# Mutating a minibinder against a DUF1653 domain

The surface that the binder covers on this DUF1653 domain-containing protein includes an acidic loop, a short hydrophobic helix, and a neighbouring patch of aromatic and basic side chains. The 94-residue minibinder meets it with its first and third helices and a C-terminal tail. All structures and binding effects here come from calculation rather than experiment.

Target: MTEIKPGKYKHFKGAVYEVLGIAKHSETLDELVLYQHDGQYWVRPVAMFLETIERSGRIMPRFEFIGE

Starting binder: MSERAQKLIREIEELIEKIRALQYEYAPYTRKSEKGKELAQEILKTMEELAKRVDELARISEEARDFVRRARAFLTFHYRALMYRINGGDLDDH

Predicted structure:
């Protein structure tokens, strides 16, 4: 399993998000990536954060690490 | 609780872990790829096996009520997420 480093990630639509860490969903026990953009916090299961997407014939990661 | 209920709980936990492992394996593949299609089908099959056991546990054990609720929450969320992805819904803003 690829470890998700805290830091800046580029979403495939271009926005830059800050990954803060991993949380656990209290009921399902899923590991959730905690990330934010413009002060809005988001969570996404780790496998879904790591998804590869296909857009307009291009295959790319949903999120790409670009630095701390 | 009964031996049957305890066995079902262990099997349910194993199937949940199998689904999670398959989801990690699936993550780098697209929905149209041969491997992606194979993994999506294996996840769906495993969810069906899970659902059957959760339904049986619900029928035979009132004591497992909270466990059943959590397993159903897992199934509901992950089934909808998988359907969303394989139908091309994975292009959202977040």
């Amino acid at each position: 399993m690829t470890e998700i480093k805290p830091g800046k990630y580029k979403h495939f639509k271009g926005a830059v998000y800050e990954v803060l860490g991993i949380a656990k969903h209290s009921e399902t026990l899923d590991e959730l990536v905690l990330y934010q953009h413009d002060g809005q916090y988001w969570v996404r299961p780790v496998a879904m954060f790591l998804e590869t997407i296909e857009r307009s014939g291009r295959i790319m990661p949903r999120f790409e690490f670009i630095g701390e | 609780m009964s031996e049957r209920a305890q066995k079902l709980i262990r099997e349910i936990e194993e199937l949940i872990e199998k689904i999670r492992a398959l989801q990690y394996e699936y993550a780098p593949y697209t929905r149209k790829s041969e491997k992606g299609k194979e993994l999506a089908q294996e996840i769906l099959k495993t969810m069906e096996e899970l659902a059957k056991r959760v339904d049986e546990l619900a029928r035979i054990s009132e004591e497992a009520r909270d466990f059943v609720r959590r397993a159903r929450a897992f199934l509901t969320f992950h089934y909808r997420a998988l359907m969303y992805r394989i139908n091309g819904g994975d292009l959202d803003d977040h």

Every mutation is in the binder. Each mutant is made from and compared with the parent sequence, the best design up to that point.

## The first helix and its surroundings

Mutant 1. What do Thr30 to Arg, Arg69 to His and Ala73 to Asn do together?

Result: They are predicted to impair binding severely. In the parent, Thr30 rests against target Ile59, Arg69 forms a salt bridge with target Glu27, and Ala73 only grazes that acidic loop. Histidine is shorter than arginine and mostly uncharged, so it may replace the bridge poorly, but the mutant has no reliable placement from which to judge.

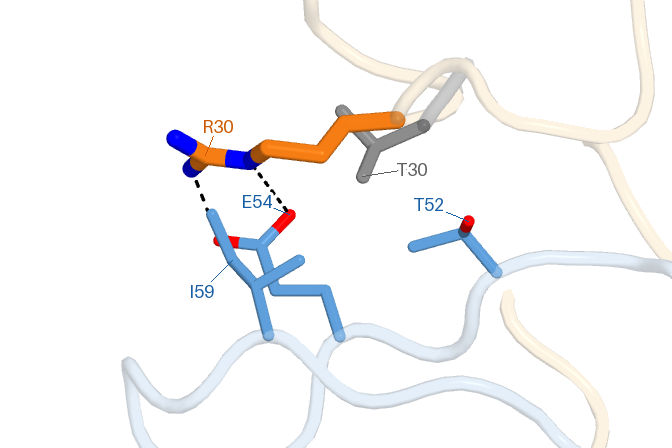
Thr30 to Arg near target Thr52, Glu54 and Ile59, with the old side chain gray, the new one orange and target residues blue. Each close-up shows one of several predicted models, with close polar atoms joined by dashes; a bond that most other predictions lack is treated as absent in the text.

Mutant 2. How does the binder fare with Ala27 to Leu, Leu91 to Trp, Asp92 to Trp and His94 to Trp?

Result: Predicted binding is greatly impaired. The parent's Ala27 lies against target Leu50. In its tail, Leu91 touches target Phe12 and Ile53, Asp92 pairs with target Arg44 and Arg62, and His94 hydrogen-bonds to target Tyr17. So much added bulk may be hard to accommodate, though the mutant's position is too uncertain to tell.

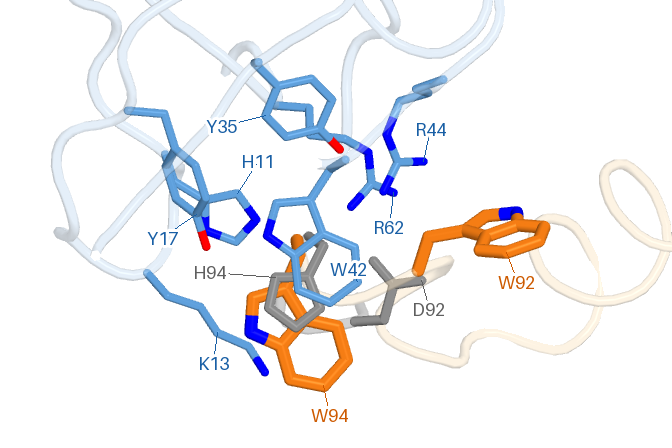
His94 to Trp and Asp92 to Trp near target Tyr17, Trp42, Arg44 and Arg62.

Mutant 3. What follows from Tyr24 to Phe and Ala27 to Met?

Result: The pair is predicted to impair binding. Phe24 keeps tyrosine's contacts with target Val46 and Ala47 but loses Leu50, while Met27 makes the same contacts as alanine. Binder Phe77 also leaves target Met48. Poorer coverage of the hydrophobic helix is a plausible cause.

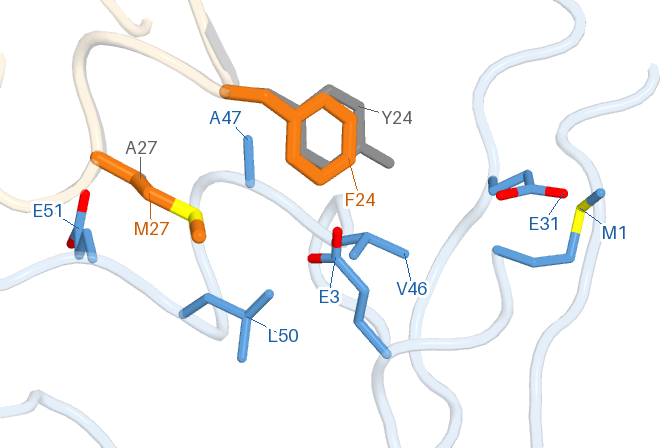
Ala27 to Met and Tyr24 to Phe beside target Val46, Ala47 and Leu50.

Mutant 4. What is the effect of Pro28 to Lys, Ala81 to Leu and Ile86 to Leu?

Result: A large improvement in binding is predicted, and this becomes the parent sequence. Alanine at 81 touches only target Met48, whereas leucine also reaches Pro45, plausibly filling hydrophobic space. Lys28 loses proline's backbone hydrogen bond to target Thr52, but binder Ala27 gains one. Position 86 has no lasting contact either way, and binder Arg69 gives up its salt bridge. No single mutation can be credited.

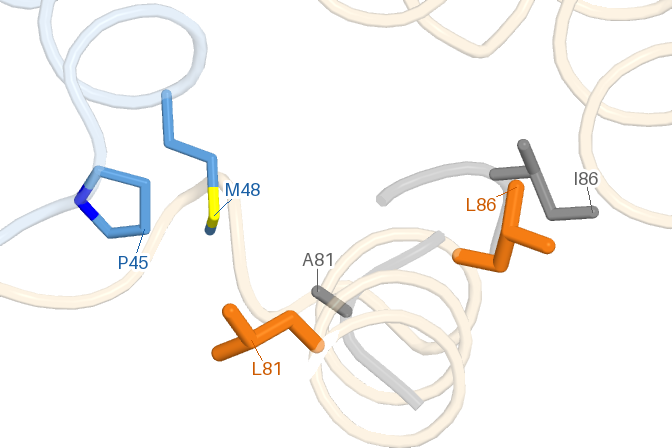
Ala81 to Leu and Ile86 to Leu, shown with target Pro45 and Met48.

## The acidic loop and the binder's third helix

Mutant 5. What happens with Arg20 to Lys, Leu91 to Trp, Asp92 to Gln and His94 to Tyr?

Result: This combination is predicted to impair binding sharply. Arg20 forms a salt bridge with target Asp30 and a hydrogen bond to the backbone of target Thr28. Lysine, shorter and without arginine's forked tip, keeps neither. Trp91 touches more of the target and Gln92 adds a backbone bond to target His11, but Tyr94 loses the bonds to target His11, Tyr17 and Tyr35. The new contacts apparently do not compensate.

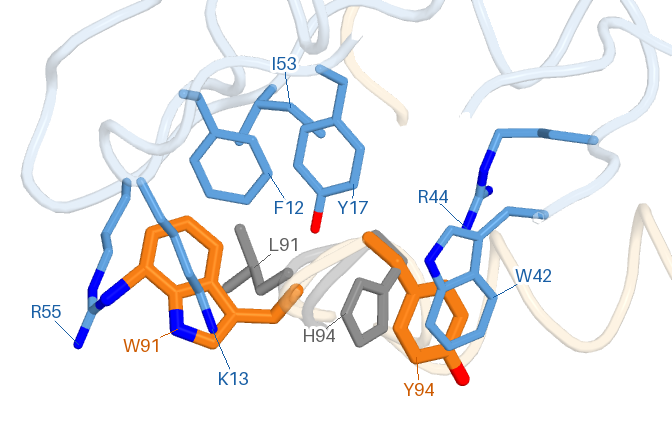
His94 to Tyr and Leu91 to Trp among target Phe12, Tyr17, Trp42 and Ile53.

Mutant 6. Where do Arg20 to His, Phe74 to Asn, Phe77 to Thr and Asp93 to Val lead?

Result: Binding is predicted to be heavily impaired. The parent's Phe74 covers target Thr28 and Asp30, and its Phe77 covers target His25, Thr28 and Pro45. Small polar residues probably cannot supply that surface. The charges that pair with target Asp30 and Lys13 also go, and no dependable bound arrangement emerges.

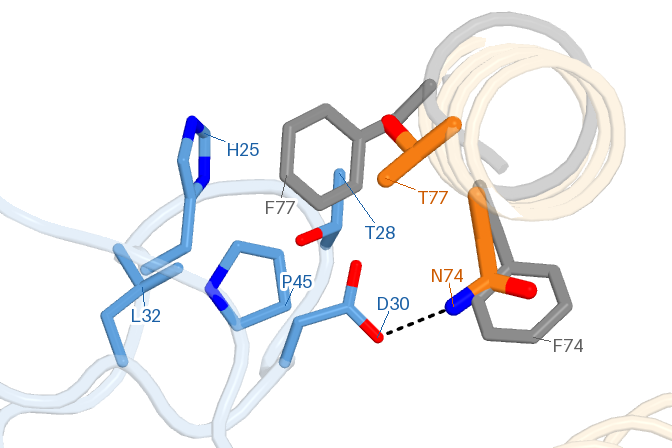
Phe77 to Thr and Phe74 to Asn facing target His25, Thr28, Asp30 and Pro45.

Mutant 7. How do Asp66 to Glu and Ala71 to Gly affect the design?

Result: They are predicted to improve binding and are carried into the parent sequence. Both lie in the third helix, and neither position touches the target consistently, before or after. Binder Phe77 gains contact with target Asp30, which may reflect a small helix shift, but the contacts leave the gain largely unexplained.

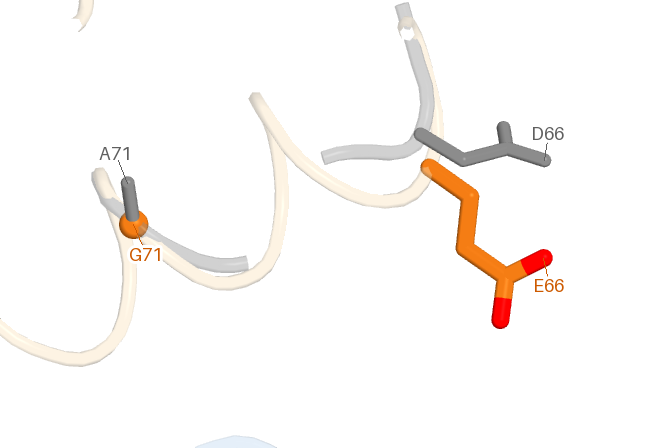
Asp66 to Glu and Ala71 to Gly, with no target residue close enough to draw.

## The C-terminal tail

Mutant 8. What comes of Thr76 to Ala, Arg85 to Phe, Leu91 to Asp and His94 to Gln?

Result: The prediction is a steep impairment of binding. Phe85 lies against target Ala47, Met48 and Glu51 but cannot form arginine's salt bridge with Glu51. Asp91 loses leucine's contact with target Phe12 and Ile53, and Gln94 loses the bonds to target His11 and Tyr17. Position 76 stays off the interface. Any of these losses could contribute.

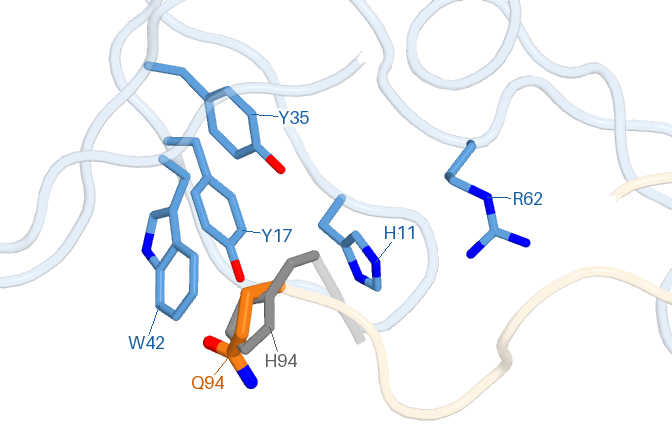
His94 to Gln near target His11, Tyr17, Tyr35 and Trp42.

Mutant 9. What about Lys7 to Glu, Lys28 to Arg, Leu86 to Ile and Leu91 to Glu?

Result: These are predicted to impair binding. Glu91 keeps the backbone bond to target Lys13 but gives up Phe12 and Ile53 without finding a charged partner, which may be the cost. Arg28 gains a backbone bond to target Thr52, and positions 7 and 86 make no persistent contact.

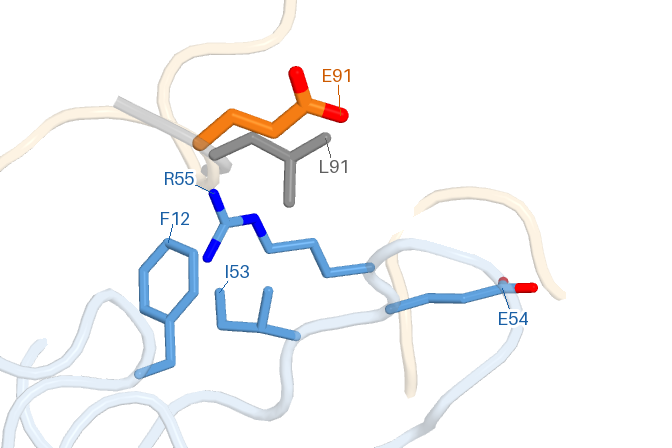
Leu91 to Glu beside target Phe12, Ile53 and Arg55.

Mutant 10. How does binding respond to Tyr29 to Arg, Asp92 to Ser and Asp93 to His?

Result: It is predicted to be strongly impaired. Position 29 only brushes target Thr52 either way. Ser92 adds hydrogen bonds to target Arg44 and Arg62, but His93 trades a salt bridge with target Lys13 for hydrogen bonding. Removing negative charge probably suits this basic patch poorly.

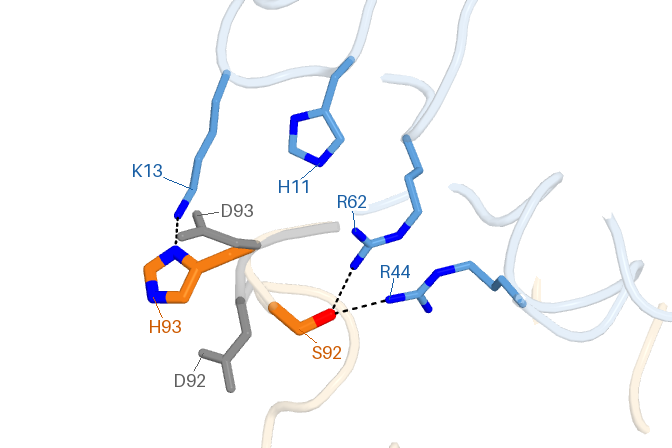
Asp92 to Ser and Asp93 to His near target His11, Lys13, Arg44 and Arg62.

Mutant 11. What do Phe74 to Leu, Leu81 to Ile, Leu91 to Phe and Asp93 to Glu bring?

Result: Impaired binding is predicted. Leu74 loses target Asp30, and Ile81 loses target Pro45. Glu93 preserves the bridge to target Lys13, but Phe91 moves away from target Phe12 and Ile53 to Met48. Binder Arg70 also loses its bonds to the acidic loop, suggesting a broadly disturbed fit.

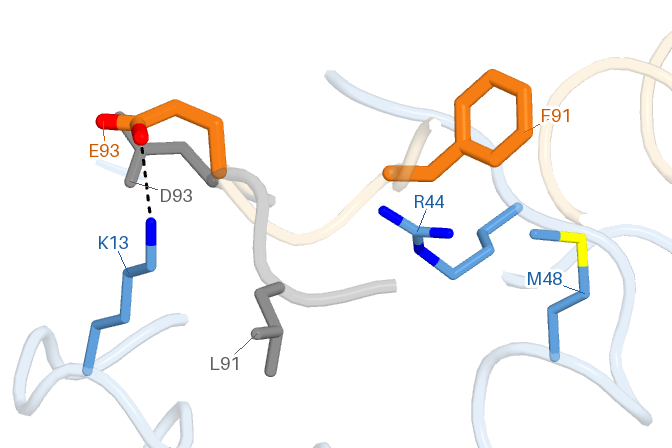
Leu91 to Phe and Asp93 to Glu with target Lys13, Arg44 and Met48, the old binder overlaid on the new pose.

## The target's hydrophobic helix and flanking charges

Mutant 12. What is the outcome of Arg20 to Lys, Arg70 to Gly and His94 to Asn?

Result: The mutations are predicted to impair binding greatly. Lys20 again hardly reaches target Asp30, and Gly70 has no side chain to replace arginine's hydrogen bonds to the backbone of target Ser26 and Glu27. Asn94 still touches target Trp42 but loses Tyr17. The grip on both the acidic loop and the aromatic patch appears to loosen.

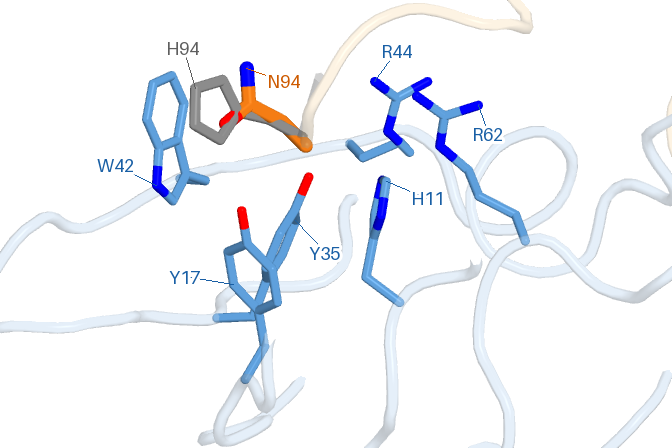
His94 to Asn among target His11, Tyr17, Tyr35 and Trp42.

Mutant 13. What changes with Leu81 to Glu and Arg85 to Gln?

Result: Predicted binding is impaired. Glu81 loses target Pro45 and puts a charge against hydrophobic Met48. Neutral Gln85 also touches Met48, giving up the salt bridge with target Glu51. Both mutations seem to weaken the chemical match.

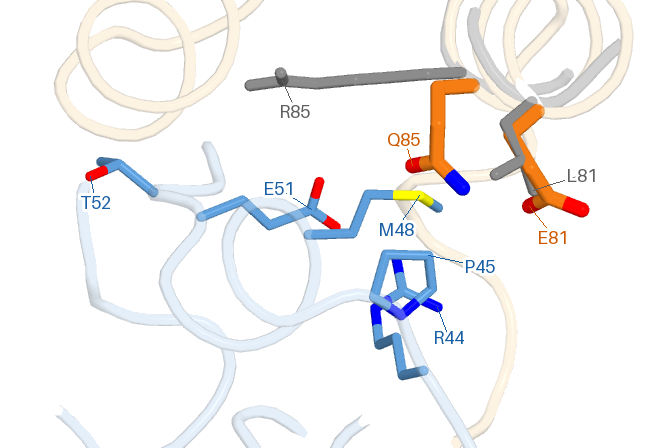
Arg85 to Gln and Leu81 to Glu beside target Pro45, Met48 and Glu51.

Mutant 14. How do Ala73 to Leu, Leu81 to Val, Asp90 to Phe and Asp93 to Glu fare?

Result: A major impairment of binding is predicted. Leu73 gains contact with target Glu27, and Glu93 still pairs with target Lys13. However, the shorter Val81 misses target Pro45, and Phe90 loses the backbone bond to target Arg62 without settling elsewhere. Those losses may outweigh the added contact.

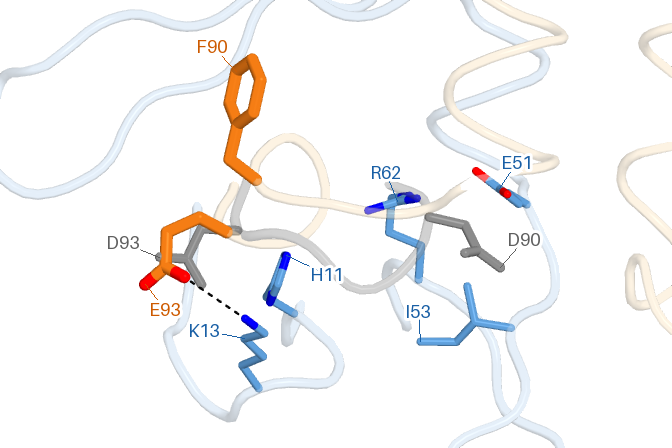
Asp93 to Glu and Asp90 to Phe near target Lys13, Ile53 and Arg62.

Mutant 15. What follows from Ala27 to Asn, Arg70 to Lys and Leu81 to Met?

Result: Together they are predicted to impair binding severely. Met81 retains leucine's contacts, and Asn27 trades a hydrogen bond to target Thr52 for one to the backbone of target Ala47. Lys70 loses the bonds to target Ser26 and Glu27, as glycine does, suggesting that positive charge alone is insufficient there.

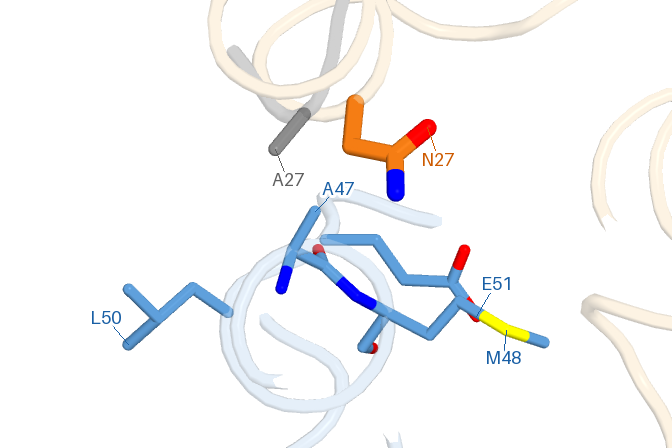
Ala27 to Asn beside target Ala47, Met48, Leu50 and Glu51.

Mutant 16. What is the effect of Ile60 to Val, Ala64 to Ser, Arg85 to Lys and Leu91 to Asp?

Result: The set is predicted to improve binding and is kept. Positions 60 and 64 lie off the interface, and Lys85 preserves the bridge to target Glu51. Asp91 exchanges hydrophobic contact with target Phe12 and Ile53 for a salt bridge with Arg55. That bridge is absent with the same aspartate in mutant 8 and with glutamate in mutant 9, so any benefit probably depends on the accompanying residues.

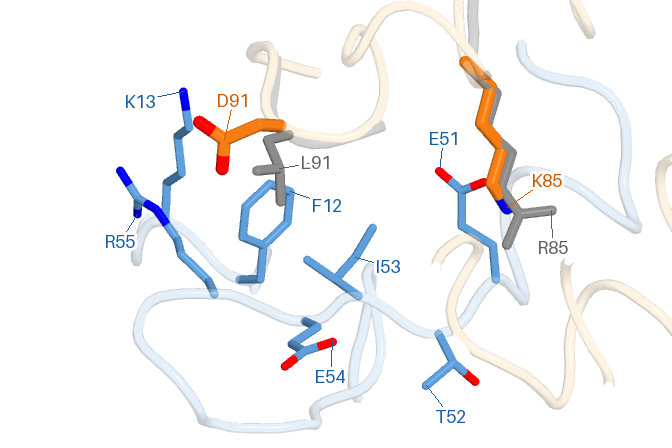
Leu91 to Asp and Arg85 to Lys near target Glu51, Ile53 and Arg55.

## What the target wants

The best design combines mutants 4, 7 and 16. It has a confidently modelled interface and is predicted to bind far better than the start.

Final binder: MSERAQKLIREIEELIEKIRALQYEYAKYTRKSEKGKELAQEILKTMEELAKRVDELARVSEESREFVRRGRAFLTFHYRLLMYKLNGGDDDDH

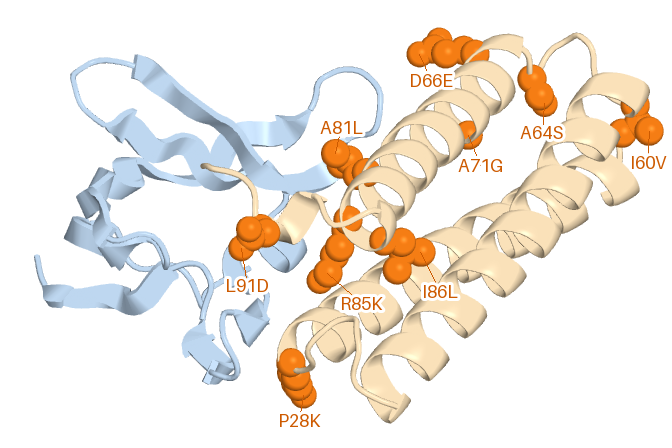
The final complex, with the target pale blue, the binder pale orange and side chains that differ from the start as orange spheres.

Since every mutant combines several mutations, individual preferences remain inferences. At the target's acidic loop, the predictions favor arginine at binder positions 20 and 70, alongside His78, which hydrogen-bonds to target Asp30, and the broad rings of Phe74 and Phe77. At the hydrophobic helix, they favor binder Tyr24, a small Ala27 whose backbone meets target Thr52, and Leu81 against target Met48, with a positive residue at 85 for target Glu51.

In the tail, the predictions favor acidic residues facing the target's basic patch, including Asp93 for target Lys13 and, in the final context, Asp91 for target Arg55. Binder His94 suits target Tyr17 and Trp42. They disfavor bulky aromatics in the tail, lysine in place of Arg20 or Arg70, and mutations that gain surface contact at the expense of established salt bridges and hydrogen bonds.